# Fitting a nanobody to a TfoX C-terminal domain

A surface that mixes charged and nonpolar groups poses an awkward chemical problem. Covering its hydrocarbon is favorable, but any charge or hydrogen-bonding group stripped of water along the way needs a new partner. The target here, a TfoX C-terminal domain-containing protein from Actinomycetota, presented such a surface: a helix carrying arginines, glutamates and glutamines among leucines and alanines, beside a proline-rich loop.

Target sequence: MTAPDCAFGLTKLPNIGKQTAALLEAAGIATPAELRRVGSVDAAVRMAAVRPDDPPCRSMLSGLEGAIRGVRWHVIPQHQREALWREYQLRLAAQARQAGESPG

Starting nanobody sequence: QVQLVESGGGLVQAGGSLRLSCAASRSTFSIAIMGWYRQAPGKQRELVADIYDDELAEYADSVKGRFTIARDNAKNTAYLQMNSLKPEDTAVYYCNAFLIGGGLRWLWGQGTQVTVSS

Folding the sequences together gives this model.
Amino acid sequence: MTAPDCAFGLTKLPNIGKQTAALLEAAGIATPAELRRVGSVDAAVRMAAVRPDDPPCRSMLSGLEGAIRGVRWHVIPQHQREALWREYQLRLAAQARQAGESPG
Amino acid sequence: QVQLVESGGGLVQAGGSLRLSCAASRSTFSIAIMGWYRQAPGKQRELVADIYDDELAEYADSVKGRFTIARDNAKNTAYLQMNSLKPEDTAVYYCNAFLIGGGLRWLWGQGTQVTVSS
């Protein structure tokens, strides 16, 4: 591991504050290198599993992608942020359907 | 508690039109996906149309060009305009929505009968 990734962890990344870092850690993602390997959408899905009552919102997902790219989230073009958001929603919806939900 | 309230079904002659509505009761949560499934007697439930919160819509091949889905996010309401109806469209139509927040869950409406006579 490189010293920057290892020594200070997630809060050194753009867009990542203490609360987001804690949720990432709870989801099993403790370092910048791990976040980059996992990717923003997959990370958000894992974070949602940890906190299903208050899952990552649109801005938090964009923040994760910005952190991975090393930029503030607003630098990411809006159409790319929307595509990530749609992918994330589809992943959550598919998982909830596989968990056996049926018409009541 | 969020519930889906459906309306707009009924009996119509082939070639006619119907418009279904599905309103989510007041919700503090995000409604990511709204749509319709249908189930004819003796058949499996099938997707008719979905619409995302950015208004991107997807349709089953059997209804493309005849059905149009839209949503009004301010009212948490989706609409299914069904034109050029065929007897094969006869089914119970179920509104469906995926909520994010307060849990991650699919909600289903009670179903609305649509009957298309020849």

Each candidate added mutations to the working design, meaning the best design up to that point, and was compared with it. All structures and binding outcomes were computed rather than measured.

## CDR2 and the middle of the helix

The predicted effect of Tyr52→Phe/Gly101→Asp on target engagement was an improvement over the starting design. In the binder's CDR2, Phe52 lay against target Arg86 and Leu90 just as tyrosine had, suggesting that this contact needed no hydroxyl. In CDR3, Gly101 had grazed target Asp53 and Pro55, whereas aspartate found no lasting partner.

Elsewhere, binder Ile33 gained contact with target Gln89, and binder Ile100 with target Trp85, while binder Gly102 and Gly103 lost their backbone hydrogen bonds to the target loop. Better packing may have outweighed those losses, though neither mutation could be credited alone. Both entered the working design.

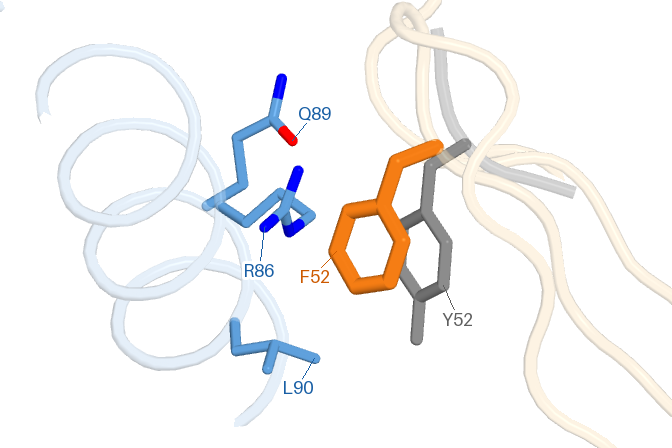
Tyr52→Phe, with the old side chain in gray, the new one in orange, and target Arg86, Gln89 and Leu90 in blue. Only one of the repeated predictions is pictured each time, with dashes for its possible hydrogen bonds; the text goes by what most predictions agree on, which may be fewer bonds.

When Phe52→Trp/Phe98→Thr was introduced, binding was predicted to weaken greatly. The complex could not be modelled reliably, leaving only the old contacts as a guide. Binder Phe98, in CDR3, had covered the nonpolar patch of target Leu92, Ala93 and Ala96, which a small, polar threonine would cover poorly. Tryptophan may also have been too bulky beside target Arg86 and Leu90. Neither mutation was kept.

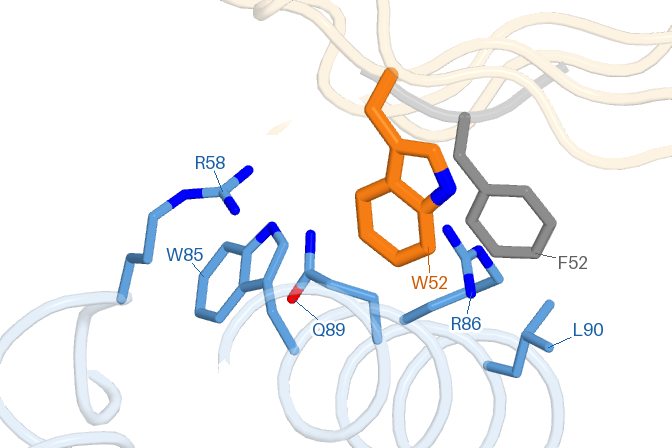
Phe52→Trp near target Arg58, Trp85, Arg86, Gln89 and Leu90.

Predicted affinity for the Asp54→Asn/Phe98→Leu candidate went down sharply. No dependable binding arrangement emerged, although both mutations looked conservative. Binder Asp54 had formed a salt bridge with target Arg86, and asparagine preserved its shape without its charge. Leucine remained hydrophobic but lacked the broad, flat face that Phe98 had laid on the target helix. Either loss could have mattered, and the working design stayed as it was.

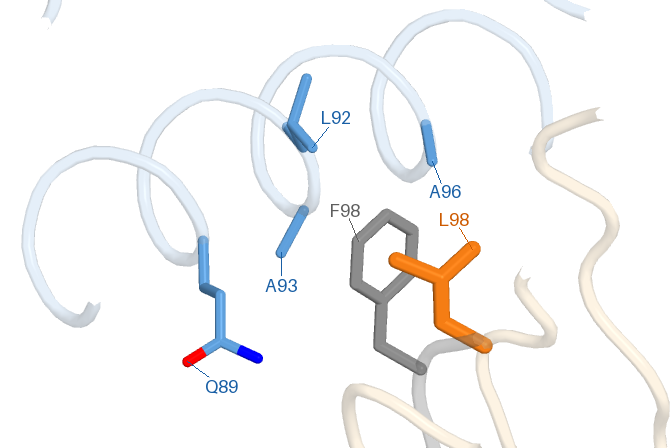
Phe98→Leu beside target Gln89, Leu92, Ala93 and Ala96.

## CDR3 and the proline-rich loop

Following Asn96→Gly/Leu104→Ile, the nanobody was predicted to bind more strongly. Binder Asn96 had only brushed target Arg97, so glycine gave up little direct contact. Binder Leu104 had rested on target Pro52, Pro55 and Leu92. Isoleucine kept the packing with Pro55 and Leu92, and its backbone formed a hydrogen bond with that of Pro52.

Isoleucine branches close to the main chain and favors extended conformations, which may have suited this pairing, although its effect was not separated from that of Gly96. Binder Asp53 lost its hydrogen bond to target Gln89. Both mutations were carried forward.

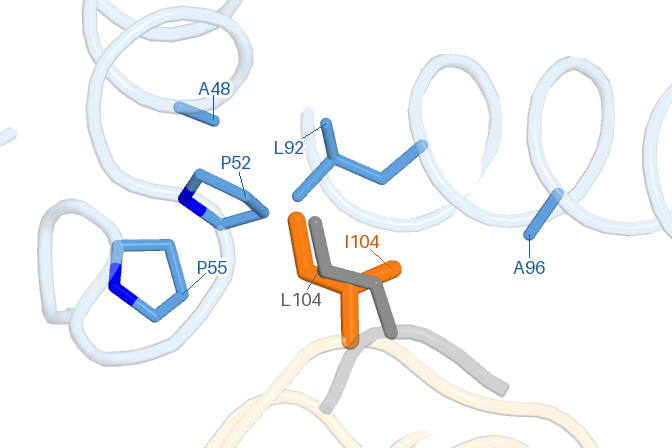
Leu104→Ile among target Ala48, Pro52, Pro55, Leu92 and Ala96.

The next change was Glu58→Ile/Gly103→Trp, and predicted binding stayed about the same. Binder Ile58 settled against target Leu90, which glutamate had scarcely reached, and binder Trp103 turned a glancing contact with target Pro52 and Asp53 into fuller packing. The contacts did not explain why this brought no benefit, though losing glycine's flexibility might have offset it. The candidate was set aside.

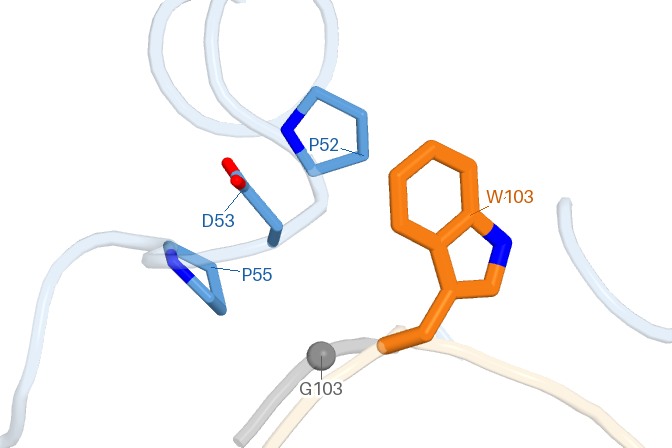
Gly103→Trp next to target Pro52, Asp53 and Pro55.

The effect of Ile33→His/Ile100→Pro on modelled engagement was a large reduction. The nanobody's placement became uncertain. Previously, Ile33 in its CDR1 had leaned on target Gln89, while its Ile100 had joined the target loop and helix by touching Pro55, Trp85 and Gln89. Histidine brought a more polar ring, and proline constrained the backbone and removed its amide hydrogen. Either could have disturbed this central packing, and both were discarded.

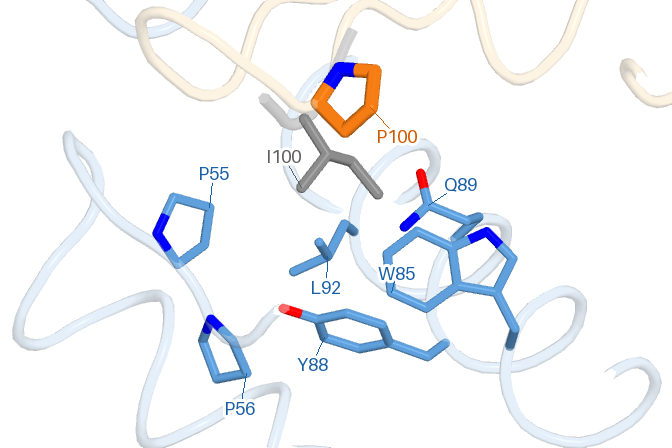
Ile100→Pro with target Pro55, Trp85, Tyr88, Gln89 and Leu92.

With Asp54→Asn/Ile104→Val in the binder, binding was expected to be far weaker. Valine retained the backbone hydrogen bond to target Pro52 and the packing with Pro55 and Leu92. Binder Asn54, however, lost the salt bridge to target Arg86 and merely skimmed target Glu82. Binder Trp108 also left target Arg97, while binder Asp53 regained its bond to target Gln89.

The missing salt bridge was the likeliest cause, though valine was not ruled out. Asp54 had sat near the like charge of target Glu82, but its attraction to Arg86 apparently outweighed that repulsion. The working design was retained.

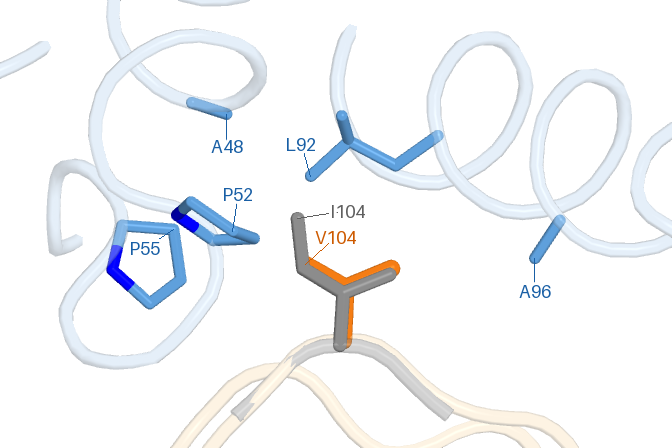
Ile104→Val among target Ala48, Pro52, Pro55, Leu92 and Ala96.

## The nonpolar face of the helix

Computed affinity for Ile100→Val/Trp106→Asp fell steeply. The model offered no trustworthy complex. Binder Trp106 had spread across target Ala93, Ala96 and Arg97. Aspartate might seem a natural partner for that arginine, but it could hardly replace an indole ring over the alanines. Valine also shortened the binder side chain that had reached target Pro55, Trp85 and Gln89. Lost nonpolar coverage was a plausible explanation, and the pair was dropped.

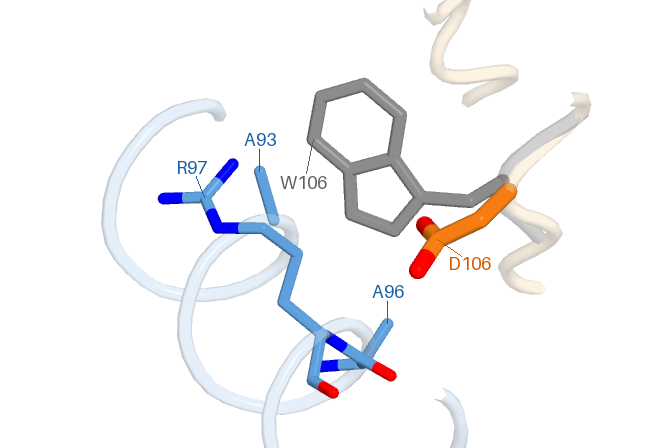
Trp106→Asp, with the candidate laid onto the earlier design's pose beside target Ala93, Ala96 and Arg97.

After Leu56→Tyr/Ile100→Phe, the nanobody was predicted to bind much more weakly. Binder Tyr56 lay on target Arg86, as leucine had. Binder Phe100 kept target Pro55 and Trp85 and reached Tyr88 and Leu92, but it lost Gln89. The backbone hydrogen bond between binder Ile104 and target Pro52 also disappeared. The larger ring may have found its new neighbors by pushing CDR3 out of register. Neither mutation was adopted.

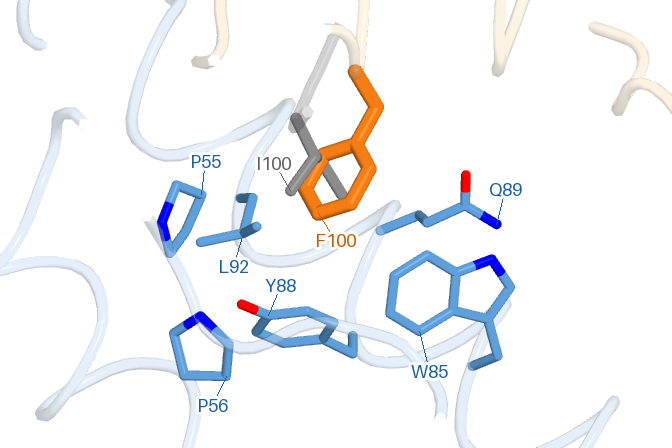
Ile100→Phe with target Pro55, Trp85, Tyr88, Gln89 and Leu92.

Another candidate carried Ile33→Leu/Phe98→Tyr, and the predicted outcome was a severe decline in binding. Its new contacts could not be assigned with confidence. Tyrosine added a hydroxyl to the ring that had faced target Leu92, Ala93 and Ala96, whose side chains offered no hydrogen-bond partner. Leucine shifted the branch point of the side chain that had met target Gln89. Either an unsatisfied hydroxyl or a poorer fit could have been responsible, and the working design stood.

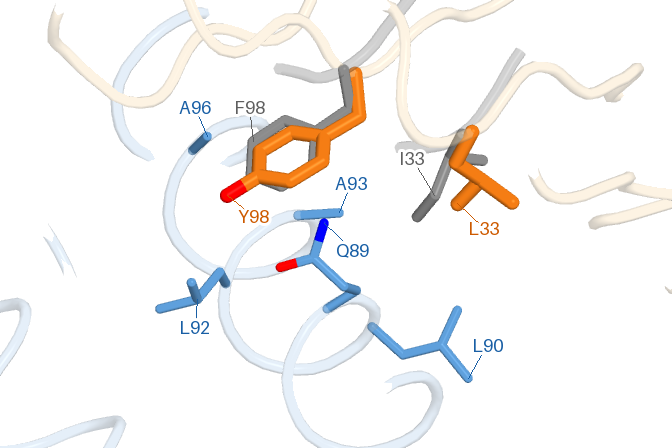
Phe98→Tyr and Ile33→Leu along target Gln89, Leu90, Leu92, Ala93 and Ala96.

## The charged patch around target Arg86

The predicted effect of Asp54→Ser/Glu58→Ala was reduced engagement. Neither new side chain held a steady contact, so the salt bridge from binder position 54 to target Arg86 vanished, along with the light touch of position 58 on target Leu90.

The nanobody also shifted. Its Asp53 now paired with target Arg86 and its Asp50 with target Arg97, its Ile33 moved from target Gln89 to Ala93, and its framework Tyr37 lost both packing and hydrogen bonding with Arg97. The substitute salt bridges may have compensated in part, but the candidate was not kept.

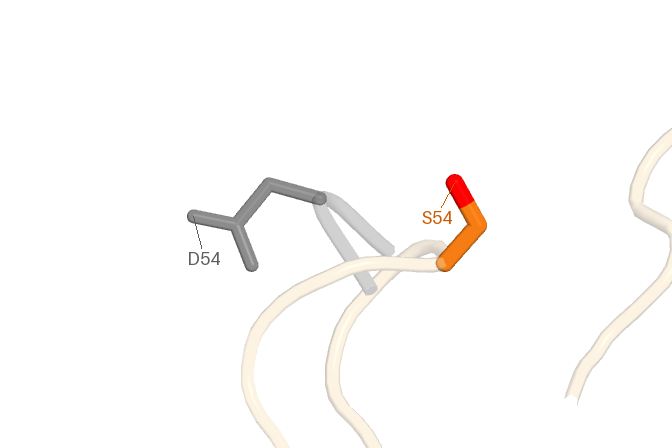
Asp54→Ser, with the old binder laid onto the new pose and no target residue near enough to be drawn.

Introducing Phe52→Leu/Gly103→Phe was predicted to weaken binding substantially. No convincing placement was found. Binder Phe52 had contacted target Arg86, Gln89 and Leu90, a span that leucine might not cover. Gly103 had only grazed the target loop, and this position had accepted tryptophan in an earlier pair, so suspicion fell more on the loss of the ring at position 52. Both mutations were left behind.

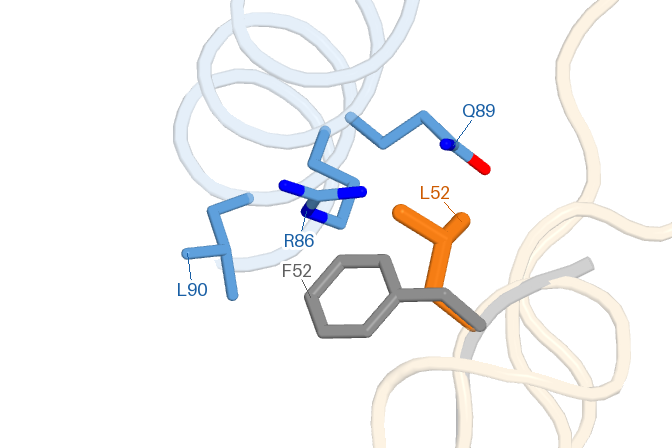
Phe52→Leu, with the candidate laid onto the earlier design's pose beside target Arg86, Gln89 and Leu90.

Predicted affinity for Asp54→Tyr/Gly103→Glu dropped far below that of the working design. The binding geometry was unresolved, but the former contacts suggested an electrostatic explanation. Tyrosine removed the negative charge that had paired with target Arg86, while glutamate added one near target Asp53, where it could be repelled. The working design was unchanged.

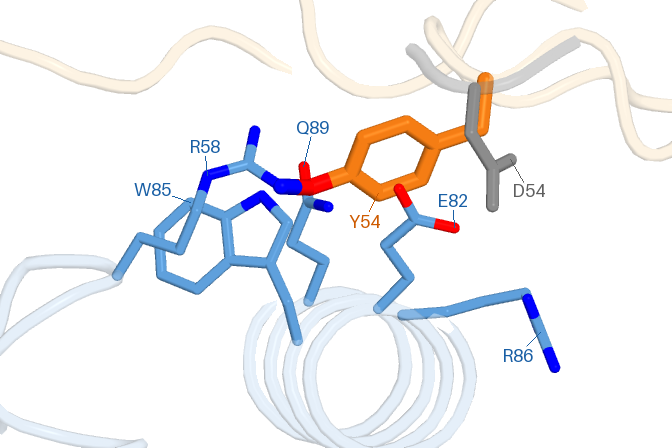
Asp54→Tyr near target Arg58, Glu82, Trp85, Arg86 and Gln89.

## Around target Gln89 and the CDR3 turn

Following Ala32→Gly/Asp101→Tyr, the nanobody was expected to bind more strongly. Binder Ala32 had packed against target Gln89, which glycine now touched only lightly, and binder position 101 had no persistent target contact before or after. The gains appeared elsewhere: binder Asp53 recovered its hydrogen bond to Gln89, and binder Ile100 reached target Tyr88.

Contacts at the mutated positions therefore did not explain the result. Removing a methyl group or a negative charge may have let the loops settle differently. Both mutations joined the working design.

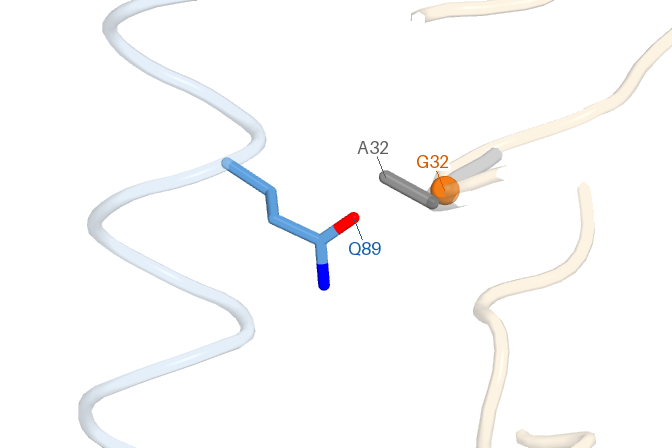
Ala32→Gly beside target Gln89.

The binder then received Asp54→Asn/Gly103→Glu, and the computed outcome was a large decline in binding. No reliable complex was obtained. Asparagine, like tyrosine before it, could not preserve the salt bridge to target Arg86, and its modest size argued against bulk as the shared problem. Repulsion between binder Glu103 and target Asp53 remained another possible cause. The candidate was discarded.

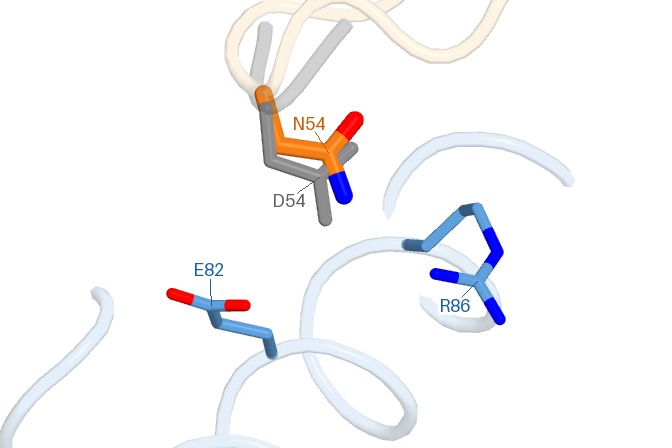
Asp54→Asn with target Glu82 and Arg86.

The effect of Phe98→Gln/Ile100→Ala on predicted engagement was a steep reduction. Binder Gln98 only skimmed target Gln89, Leu92 and Ala93, where phenylalanine had packed, and binder Ala100 lost the isoleucine's hold on target Pro55, Trp85 and Tyr88. The hydrogen bonds from binder Asp53 to target Gln89 and from binder Ile104 to target Pro52 went too, as did the packing of binder Asp54 on target Arg86. The original hydrophobic pair seemed to support the surrounding contacts, and it stayed in the working design.

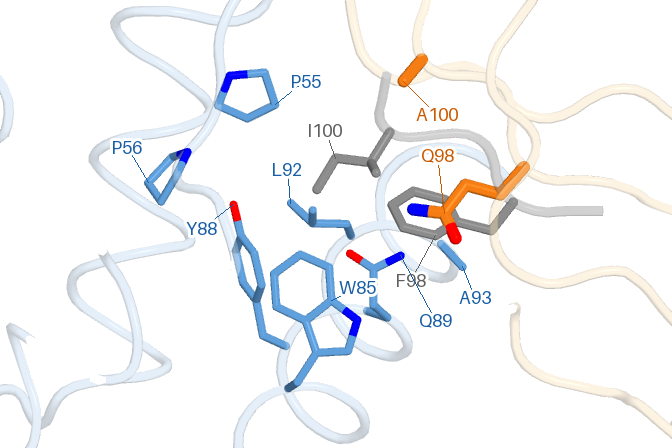
Phe98→Gln and Ile100→Ala facing target Pro55, Trp85, Tyr88, Gln89, Leu92 and Ala93.

When Gly102→Asp/Ile104→Ser was introduced, modelled binding weakened greatly. Binder Asp102 lost glycine's faint contact with target Asp53, perhaps through repulsion. Binder Ser104 gave up the backbone bond to target Pro52 and the packing with Pro55 and Leu92, leaving only glancing contacts. Binder Ile100 also lost target Pro55 and Tyr88, and binder Phe98 lost target Gln89.

Farther along, binder Arg45 and Tyr94 met target Pro103, and binder Trp106 hydrogen-bonded to the backbone of target Ala93. These additions apparently could not make up for a loosened CDR3, and the mutations were not kept.

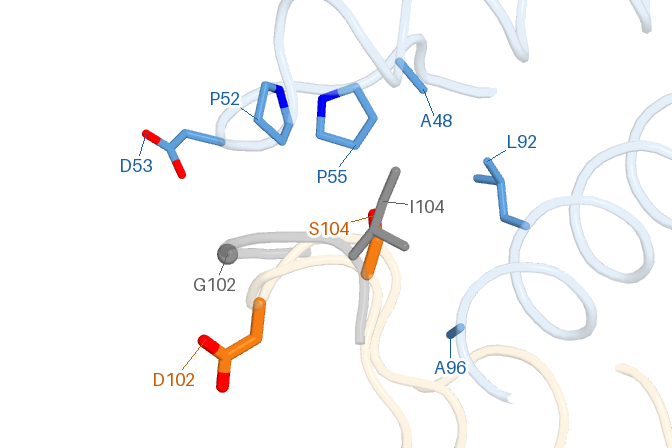
Ile104→Ser and Gly102→Asp near target Pro52, Asp53, Pro55 and Leu92.

## The whole interface

The best design overall carried Ala32→Gly/Tyr52→Phe/Asn96→Gly/Gly101→Tyr/Leu104→Ile. It was predicted to bind far better than the starting nanobody, and its interface was modelled with confidence.

Final nanobody sequence: QVQLVESGGGLVQAGGSLRLSCAASRSTFSIGIMGWYRQAPGKQRELVADIFDDELAEYADSVKGRFTIARDNAKNTAYLQMNSLKPEDTAVYYCGAFLIYGGIRWLWGQGTQVTVSS

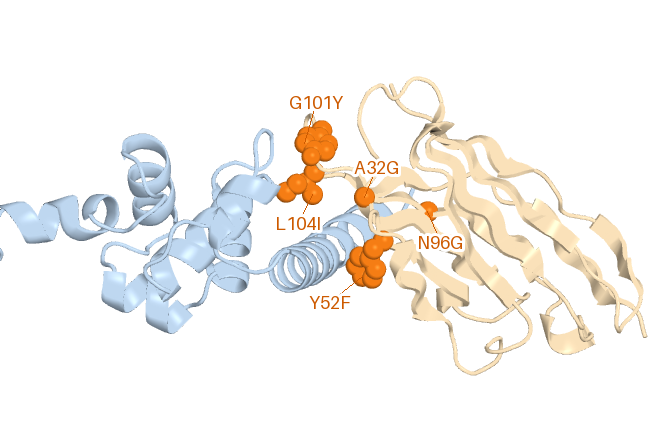
The final complex, with the target in pale blue, the binder in pale orange, and side chains that differ from the start as orange spheres.

The predictions favored a closely fitted hydrophobic center. Binder Phe98 and Trp106 covered the target helix around Leu92, Ala93 and Ala96, while binder Ile100 and Ile104 linked that helix to target Pro55, with Ile104 also bonding to the backbone of target Pro52. Binder Ile33 and a phenyl ring at position 52 covered the stretch containing target Arg86, Gln89 and Leu90.

Around this center, the favored designs supplied partners for the target's arginines: binder Asp54 for Arg86, binder Asp53 for Arg58, and framework Tyr37 and Trp108 for Arg97. Every candidate that removed the charge at position 54 had weaker predicted binding.

Because mutations came in pairs, these preferences remained inferences. On balance, the predictions favored varying lightly engaged binder positions such as 96 and 101, and argued against neutralizing Asp54, adding acids at positions 102 or 103, resizing Phe52 or Ile100, or putting polar groups into the hydrophobic center.